# Designing an antibody Fv against a Bacteroidales acyltransferase

Target acyltransferase: MVIQKQSLKTAVEGIFIGKDVWIGAQCSILKGAKINNGAVIGAQSLVNKEIPSYAVAFGTPAEVKSYRK

Starting Fv, numbered sequentially along each chain: VH: EVQLLESGGGLVQPGGSLRLSCAASGFTFSSYNMAWVRQAPGKGLEWVSLLNSDGSRAYYADSVKGRFTISRDNSKNTLFLQMNRLRVEDTAVYFCVRIRGSDIGYFYLWGRGTLVTVSS VL: DIQMTQSPSTLSASVGDRVTMTCRASQTVFDLLAWYQQKPGKAPKLLIYQASKSGSGIPSRFSGSGSGTEFTLTISSLQPDDVATYYCQQIFSTYTFGLGTKVEIK

Folding the sequences together gives this model.
């Protein structure tokens, strides 16, 4: 499921999810997360920070492991 | 040295319950995510459940959700699997597995397994 | 749900042969794929993670390649110790294993 959210720079940190984002099952996406365009989040990951564009990330917390080919 | 030893398997009738234990030794148990993986006789591998290092986040395969409960006691270096409402299709060898936190899903260290047979 | 199809189901080869086996995912799993070796009567052992990275202590004759939906495990020179069943596993969405490729010596 892909969710488009506005990134709020000025007020309250929300959740931002860009375009073409792939999120595996049973992930936790916490307040303050920024998942940029094309990023991939593996199953059962916890995202609490910015994930760069086209990064493949997973873990608790999610860390970048590679980039999409 | 580094070991995972499963116990608690056996023969049980459909609808019954069993509790599996996995004794860990040779490493700092409380630092690792743990999982259960099963293998039906002559068949392939199936992930069952995963529990993070402090026991606060549990995950289950759809086939066992609502029937199985994973837990741990870090003071006793032990992982558990409570299996309720057992079915014939739950018959398998159950492996205890150690994972590193950031490598969720990559199953590094496996125990020898314990056999659960669900049969009339 | 992501289905993992391994082929062939059984592979017979001679000592020294280059052996390849494949794993196909029903949808992209990117590079979130592992290979395991299971010898008869033993627990599985991690060979390859992240499609192509070697697990700890794994002989260099084992290599993995591929991304997306198509993956290959290669044994560059088959040894008697390599008689086993090999499983692929995706970790993109839950954890699904293939049914395995059994490797035998002729």
């Amino acid at each position: 499921m892909v969710i488009q959210k506005q990134s709020l720079k000025t007020a309250v940190e929300g959740i931002f999810i860009g375009k073409d984002v792939w999120i595996g099952a049973q992930c936790s996406i916490l307040k303050g997360a920024k998942i940029n365009n094309g990023a991939v989040i593996g199953a059962q990951s916890l995202v609490n920070k910015e994930i760069p564009s086209y990064a493949v990330a997973f873990g608790t917390p999610a860390e970048v492991k590679s980039y999409r080919k | 040295e580094v070991q995972l030893l499963e116990s608690g398997g056996g023969l049980v009738q459909p609808g019954g319950s069993l509790r599996l234990s996995c004794a860990a030794s040779g490493f700092t148990f409380s630092s690792y995510n743990m999982a259960w993986v099963r293998q039906a006789p002559g068949k392939g591998l199936e992930w069952v459940s995963l529990l993070n290092s402090d026991g606060s986040r549990a995950y289950y395969a759809d086939s066992v959700k609502g029937r199985f409960t994973i837990s741990r006691d870090n003071s006793k270096n032990t992982l558990f699997l409570q299996m309720n409402r057992l079915r014939v299709e739950d018959t398998a060898v159950y492996f205890c597995v150690r994972i590193r936190g950031s490598d969720i899903g990559y199953f590094y260290l496996w125990g020898r397994g314990t056999l659960v047979t669900v049969s009339s | 749900d992501i289905q993992m199809t391994q082929s062939p189901s059984t592979l017979s080869a001679s000592v020294g042969d280059r052996v390849t086996m494949t794993c196909r995912a029903s949808q992209t799993v990117f590079d979130l794929l592992a290979w395991y070796q299971q010898k008869p009567g033993k627990a599985p052992k991690l060979l390859i993670y992240q499609a192509s990275k070697s697990g700890s202590g794994i002989p260099s004759r084992f290599s993995g390649s591929g991304s997306g939906t198509e993956f290959t495990l290669t044994i560059s020179s088959l040894q008697p110790d390599d008689v086993a069943t090999y499983y692929c596993q995706q970790i993109f969405s839950t954890y699904t294993f293939g049914l395995g490729t059994k490797v035998e010596i002729k």

All structures and binding outcomes here come from computation, not experiment.

## Variant 1

The starting design is the first parent. Its heavy-chain Arg57 (CDR-H2) hydrogen-bonds to target Ser28, and light-chain Asp31 (CDR-L1) to target Ser66. What impact do Arg57Lys and Asp31Thr have on binding strength?

Prediction: Binding strength decreases. Lys57 and Thr31 only graze the target, probably lacking the reach or geometry for those bonds. Light-chain Gln50 and Ser93 also lose hydrogen bonds to the target backbone.

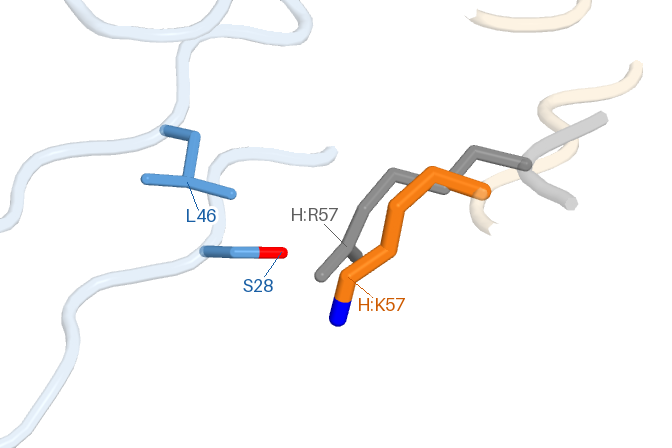
Heavy-chain Arg57Lys beside target Ser28 and Leu46, with the old side chain gray, the new one orange and the target blue. Only one of the repeated predictions is pictured each time, with dashes for its possible hydrogen bonds; the description keeps to bonds found in a majority of the models.

## Variant 2

Light-chain Phe30 (CDR-L1) rests against target Trp22, Val40 and Arg68. Light-chain Phe92 (CDR-L3) covers target Trp22, Ile23, Gly24 and Val40, and its backbone bonds to that of Ala43. Are Phe30Tyr and Phe92Asn likely to make the binder stickier?

Prediction: No, likely far less sticky, with no reliable bound structure. Both replacements add polarity to a largely hydrophobic patch, which may explain the loss.

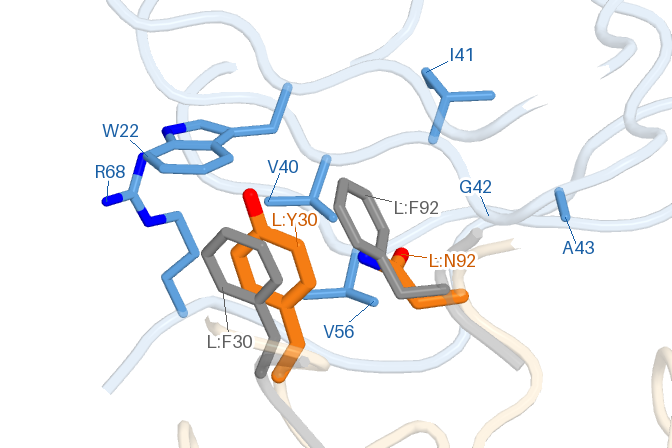
Light-chain Phe92Asn and Phe30Tyr, overlaid on the parent's pose, near target Trp22, Val40, Ala43 and Arg68.

## Variant 3

Heavy-chain Tyr59 (CDR-H2) lies against target Gln26 and Gln44, and light-chain Phe30 against target Trp22, Val40 and Arg68. What happens to binding with Tyr59Phe and Phe30Tyr?

Prediction: It likely falls sharply, and the binder cannot be placed with confidence. Tyr30 is shared with variant 2, suggesting its hydroxyl fits poorly, although Phe59 may contribute.

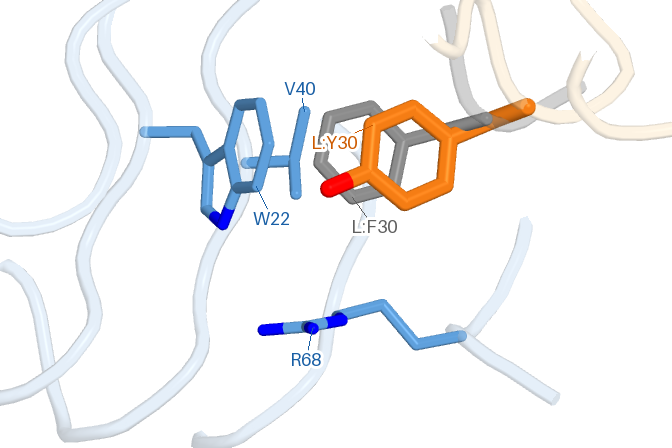
Light-chain Phe30Tyr with target Trp22, Val40 and Arg68.

## Variant 4

In CDR-L3, light-chain Ile91 touches target Phe58 and forms a backbone hydrogen bond with target Ala43. Light-chain Tyr95 both contacts and hydrogen-bonds to target Gln44. Could you say whether Ile91Phe and Tyr95His improve affinity?

Prediction: Yes, modelled affinity improves, and this variant becomes the parent. Phe91 keeps the old contacts, while His95 retains only the hydrogen bond. Heavy-chain Ile104 trades target Thr60 for Phe58. A snugger fit around Phe58 is plausible, but neither replacement can be credited alone.

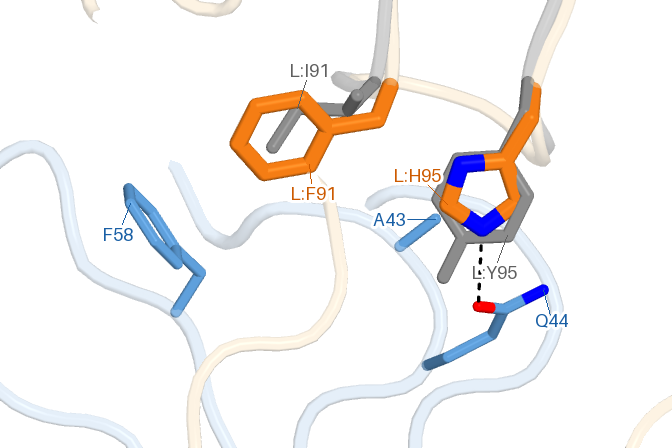
Light-chain Ile91Phe and Tyr95His with target Ala43, Gln44 and Phe58.

## Variant 5

Light-chain Phe30 meets target Trp22, Val40 and Arg68, while light-chain Asp31 bonds to target Ser66. How do Phe30Arg and Asp31Lys affect binding strength?

Prediction: Binding strength decreases greatly, leaving no dependable pose. Losing the phenyl ring probably hurts, and the new positive charges may also repel Arg68.

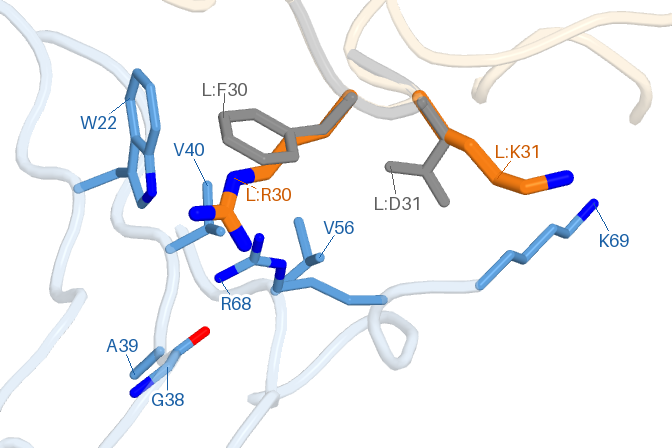
Light-chain Phe30Arg and Asp31Lys, overlaid on the parent's pose, near target Trp22, Val40, Arg68 and Lys69.

## Variant 6

In CDR-H3, heavy-chain Asp103 forms a salt bridge with target Lys65 and touches Phe58. Heavy-chain Ile104 nestles against target Ala43, Gln44, Phe58 and Gly59. Should Asp103Phe and Ile104Leu make the binder stickier?

Prediction: No, likely much less sticky, and the bound arrangement becomes uncertain. Phenylalanine cannot form the salt bridge, and leucine's different branching may fit badly.

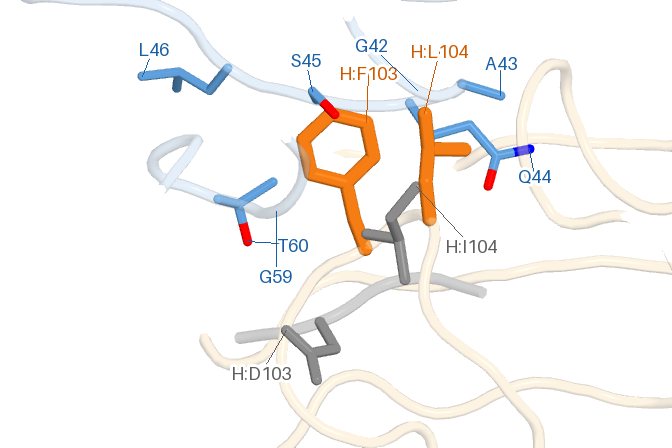
Heavy-chain Ile104Leu and Asp103Phe, overlaid on the parent's pose, near target Ala43, Gln44, Gly59 and Thr60.

## Variant 7

Heavy-chain Tyr59 spans target Gln26 and Gln44. Heavy-chain Ser102 (CDR-H3) pairs its backbone with that of target Thr60. What happens to binding with Tyr59Ser and Ser102Ala?

Prediction: It likely goes down. Ser59 reaches Gln44 but not Gln26, and Ala102 loses the Thr60 bond. Either loss could account for the drop.

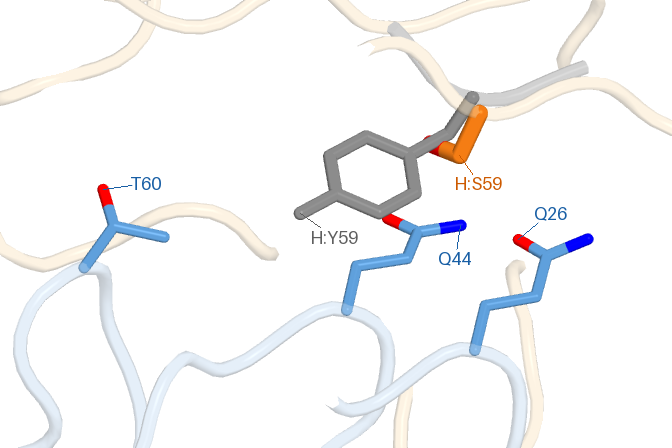
Heavy-chain Tyr59Ser with target Gln26, Gln44 and Thr60.

## Variant 8

Heavy-chain Asp103 touches target Phe58 and pairs with Lys65. Light-chain Ser93 (CDR-L3) only brushes target Ala25 and Ala43. Would Asp103Tyr and Ser93Asp improve affinity?

Prediction: No, modelled affinity drops. Tyr103 lies against Phe58 and Lys65 without a salt bridge, while Asp93 bonds to the Ala25 backbone. The lost charge pair probably outweighs that gain.

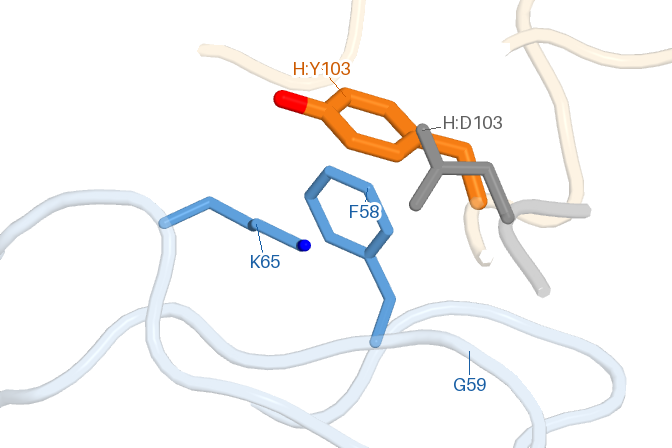
Heavy-chain Asp103Tyr with target Phe58, Gly59 and Lys65.

## Variant 9

Light-chain Leu32 (CDR-L1) sits on target Val56 and Phe58. Light-chain Thr94 (CDR-L3) skims target Ala25, Gln26, Ala43 and Gln44. What is the impact of Leu32Pro and Thr94Ile on binding strength?

Prediction: Binding strength decreases. Pro32 keeps leucine's partners and Ile94 settles against Ala25, but heavy-chain Ile104 leaves Phe58. The contacts explain little here; proline may distort its loop.

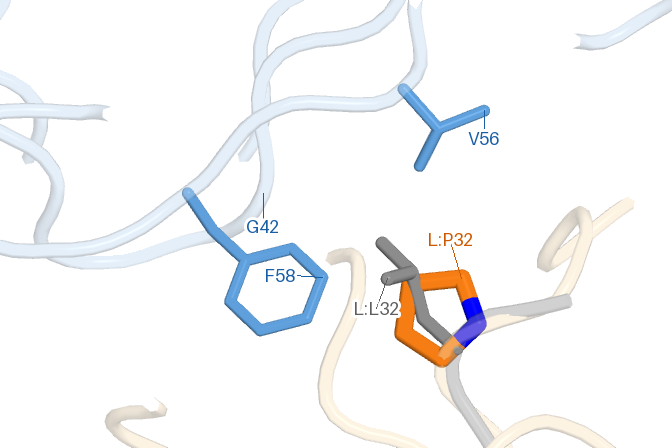
Light-chain Leu32Pro with target Gly42, Val56 and Phe58.

## Variant 10

Heavy-chain Asn33 (CDR-H1) hydrogen-bonds to target Thr60. Light-chain Phe91 contacts target Phe58 and the Ala43 backbone. Are Asn33Ser and Phe91Trp likely to make the binder stickier?

Prediction: No, likely about unchanged, so the parent stays. Ser33 loses its bond, while Trp91 keeps the old contacts. Nearby gains and losses may cancel, and position 91 appears to have room for a larger ring.

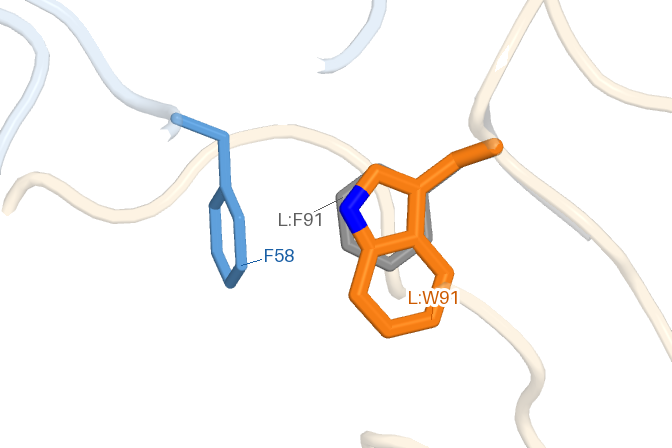
Light-chain Phe91Trp with target Phe58.

## Variant 11

Heavy-chain Ser102 bonds to the backbone of target Thr60, and light-chain Phe30 covers target Trp22, Val40 and Arg68. What happens to binding with Ser102Gly and Phe30Thr?

Prediction: It likely falls steeply, with no trustworthy complex. Every variant lacking Phe30 fares this way, which points to that ring, though glycine may also loosen CDR-H3.

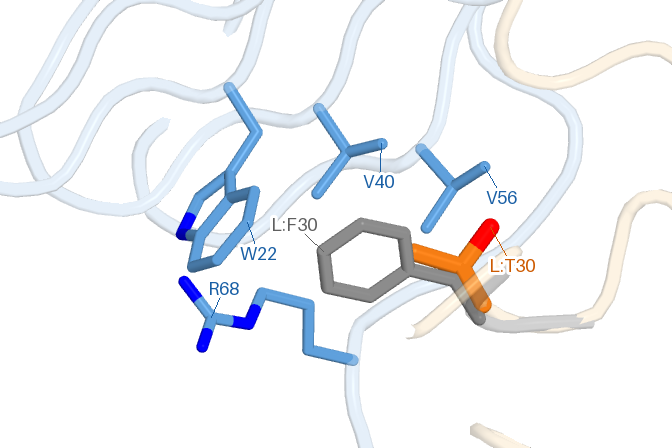
Light-chain Phe30Thr, overlaid on the parent's pose, near target Trp22, Val40, Val56 and Arg68.

## Variant 12

Light-chain Thr28 (CDR-L1) leans on target Trp22. Can you tell whether Thr28Ile improves affinity?

Prediction: No, modelled affinity is steady, and the parent is kept. Ile28 makes the same contact, so extra hydrophobic bulk seems to add little.

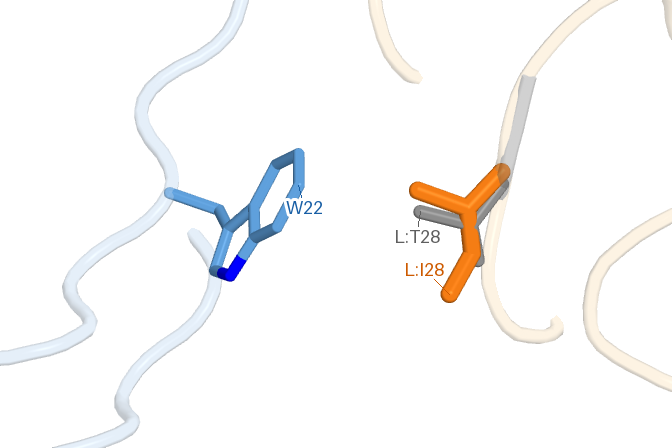
Light-chain Thr28Ile with target Trp22.

## Variant 13

Heavy-chain Ile104 sits among target Ala43, Gln44, Phe58 and Gly59. What impact does Ile104Thr have on binding strength?

Prediction: Binding strength increases, making this the new parent. Thr104 stays against Gln44 and Gly59 and hydrogen-bonds to the backbones of Ala43 and Gly59. Threonine keeps isoleucine's branching, and its hydroxyl probably satisfies backbone groups that a hydrocarbon cannot. The gain comes despite light-chain Gln50 losing its bond to target Lys65.

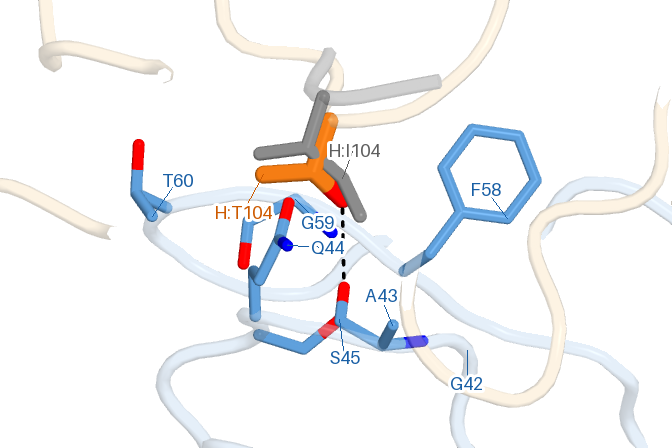
Heavy-chain Ile104Thr with target Ala43, Gln44, Phe58 and Gly59.

## Variant 14

Light-chain Phe91 touches target Phe58, and light-chain Phe92 covers target Trp22, Ile23, Gly24 and Val40. Both bond to the target Ala43 backbone. Are Phe91Gly and Phe92Thr likely to make the binder stickier?

Prediction: No, likely far less sticky, and no convincing pose emerges. Backbone bonds remain chemically possible, but removing both rings probably strips away the packing that supports them.

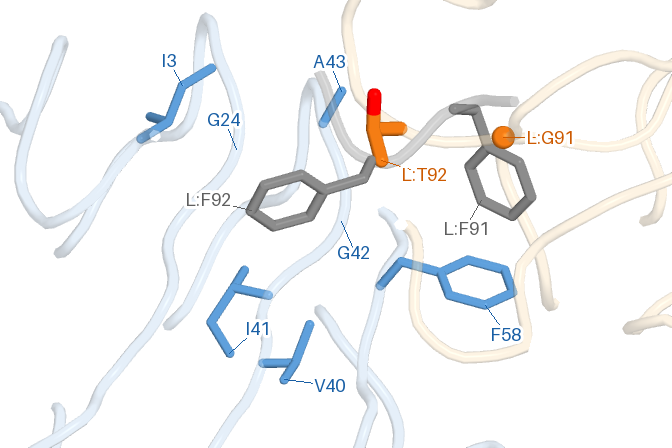
Light-chain Phe92Thr and Phe91Gly, overlaid on the parent's pose, near target Gly24, Val40, Ala43 and Phe58.

## Variant 15

Heavy-chain Leu50 (CDR-H2) makes only glancing contact with target Gln44. What happens to binding in the Leu50Ile variant?

Prediction: It likely goes down. Ile50 is just as marginal, but heavy-chain Thr104 loses its bond to target Gly59, while light-chain Gln50 regains its bond to target Lys65. The altered branching may nudge CDR-H3 out of place.

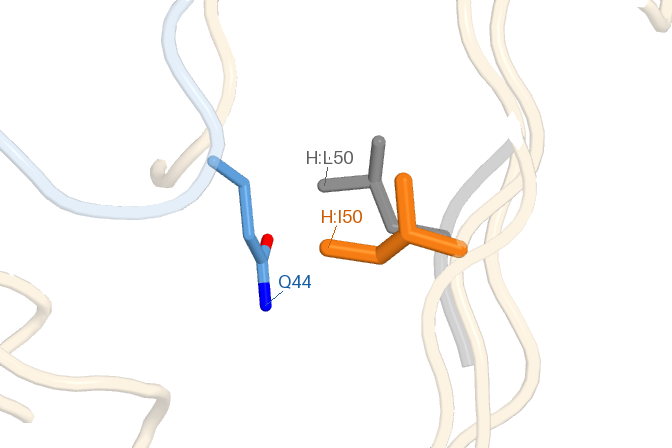
Heavy-chain Leu50Ile with target Gln44.

## Variant 16

Heavy-chain Ile99 (CDR-H3) has no lasting contact with the target, and light-chain His95 hydrogen-bonds to target Gln44. Could you say whether Ile99Asn and His95Thr improve affinity?

Prediction: Yes, modelled affinity improves, and both replacements pass into the new parent. Neither new residue engages the target steadily, but heavy-chain Leu50 now rests against Gln44. The contacts do not fully explain the gain, which may reflect repacking within the binder.

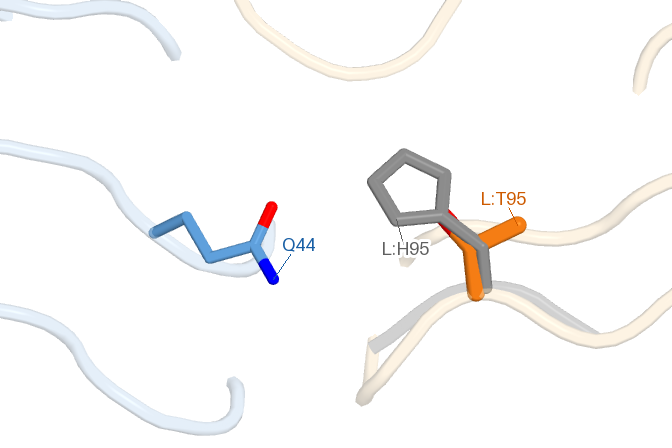
Light-chain His95Thr with target Gln44.

## Variant 17

Heavy-chain Tyr108 (CDR-H3) makes no consistent target contact, and light-chain Ser93 grazes target Ala25 and Ala43. How do Tyr108Pro and Ser93Asp affect binding strength?

Prediction: Binding strength is essentially unaffected, so neither is adopted. Pro108 stays off the target, and Asp93 again bonds to the Ala25 backbone. That gain may be offset as heavy-chain Trp47 leaves target Gln44 and heavy-chain Arg57 leaves target Leu46.

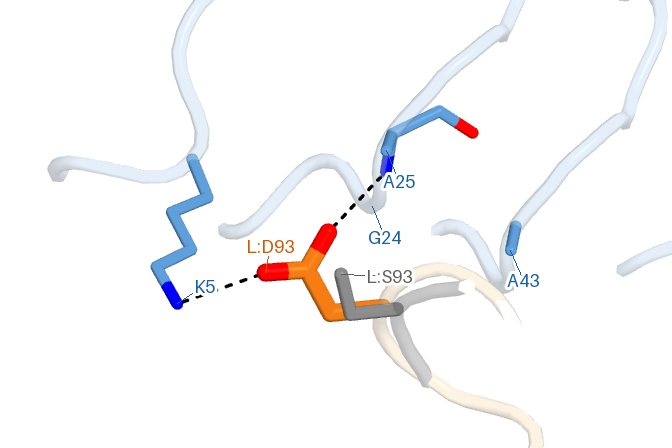
Light-chain Ser93Asp with target Lys5, Gly24, Ala25 and Ala43.

## Variant 18

Heavy-chain Ser102 hydrogen-bonds through its backbone to target Thr60. Light-chain Phe91 contacts target Phe58 and the Ala43 backbone. Are Ser102Arg and Phe91Met likely to make the binder stickier?

Prediction: No, likely about the same, and the parent stands. Arg102 keeps the backbone-to-backbone link with Thr60, and Met91 preserves phenylalanine's contacts. Position 91 seems to need hydrophobic bulk more than an aromatic ring.

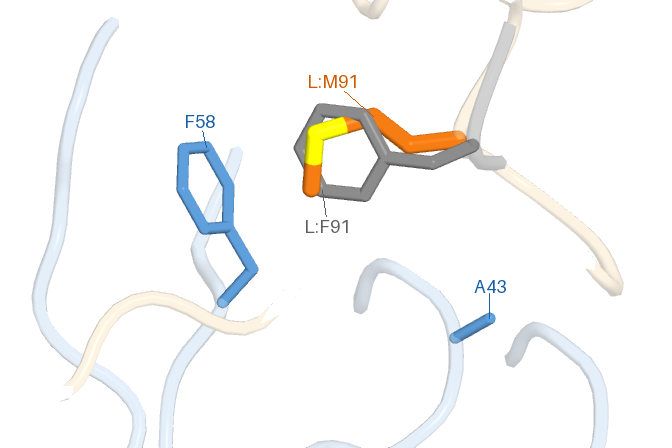
Light-chain Phe91Met with target Ala43 and Phe58.

## The best design and what the target favors

Variant 16 is best overall, with a confidently modelled interface and predicted binding far better than the start. It carries heavy-chain Ile99Asn and Ile104Thr, and light-chain Ile91Phe and Tyr95Thr.

Final sequence: VH: EVQLLESGGGLVQPGGSLRLSCAASGFTFSSYNMAWVRQAPGKGLEWVSLLNSDGSRAYYADSVKGRFTISRDNSKNTLFLQMNRLRVEDTAVYFCVRNRGSDTGYFYLWGRGTLVTVSS VL: DIQMTQSPSTLSASVGDRVTMTCRASQTVFDLLAWYQQKPGKAPKLLIYQASKSGSGIPSRFSGSGSGTEFTLTISSLQPDDVATYYCQQFFSTTTFGLGTKVEIK

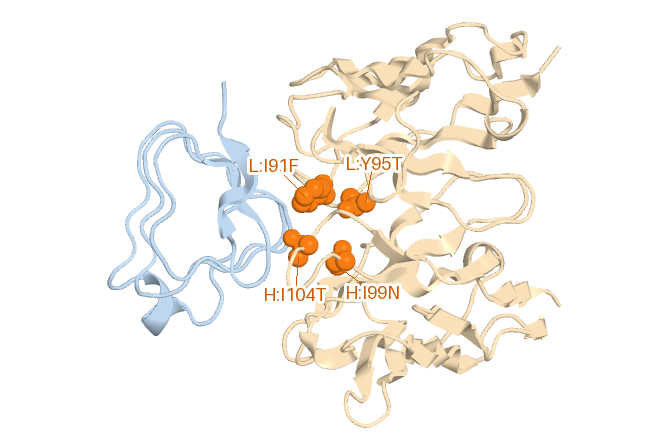
The final complex, with the target pale blue, the binder pale orange and side chains that differ from the start as orange spheres.

The predictions favor phenylalanine at light-chain 30 and 92, over target Trp22 and Val40. Against target Phe58, they favor leucine at light-chain 32 and a sizeable hydrophobic residue at light-chain 91, where phenylalanine, tryptophan and methionine all appear acceptable.

Polar contacts complete the predicted interface. Heavy-chain Thr104, the only improvement isolated to one replacement, bonds to the backbones of target Ala43 and Gly59. The predictions also favor keeping heavy-chain Asp103 for target Lys65, heavy-chain Arg57 for target Ser28, light-chain Asp31 for target Ser66, and the backbone link from heavy-chain 102 to target Thr60. Around target Gln44, heavy-chain Leu50 and Tyr59 are preferred, while the hydrogen bond from light-chain 95 looks dispensable.

The predictions argue against polar replacements at light-chain 30 or 92, aromatics at heavy-chain 103, proline at light-chain 32 and isoleucine at heavy-chain 50. All but the last are tested only in pairs, so their individual costs remain inferences.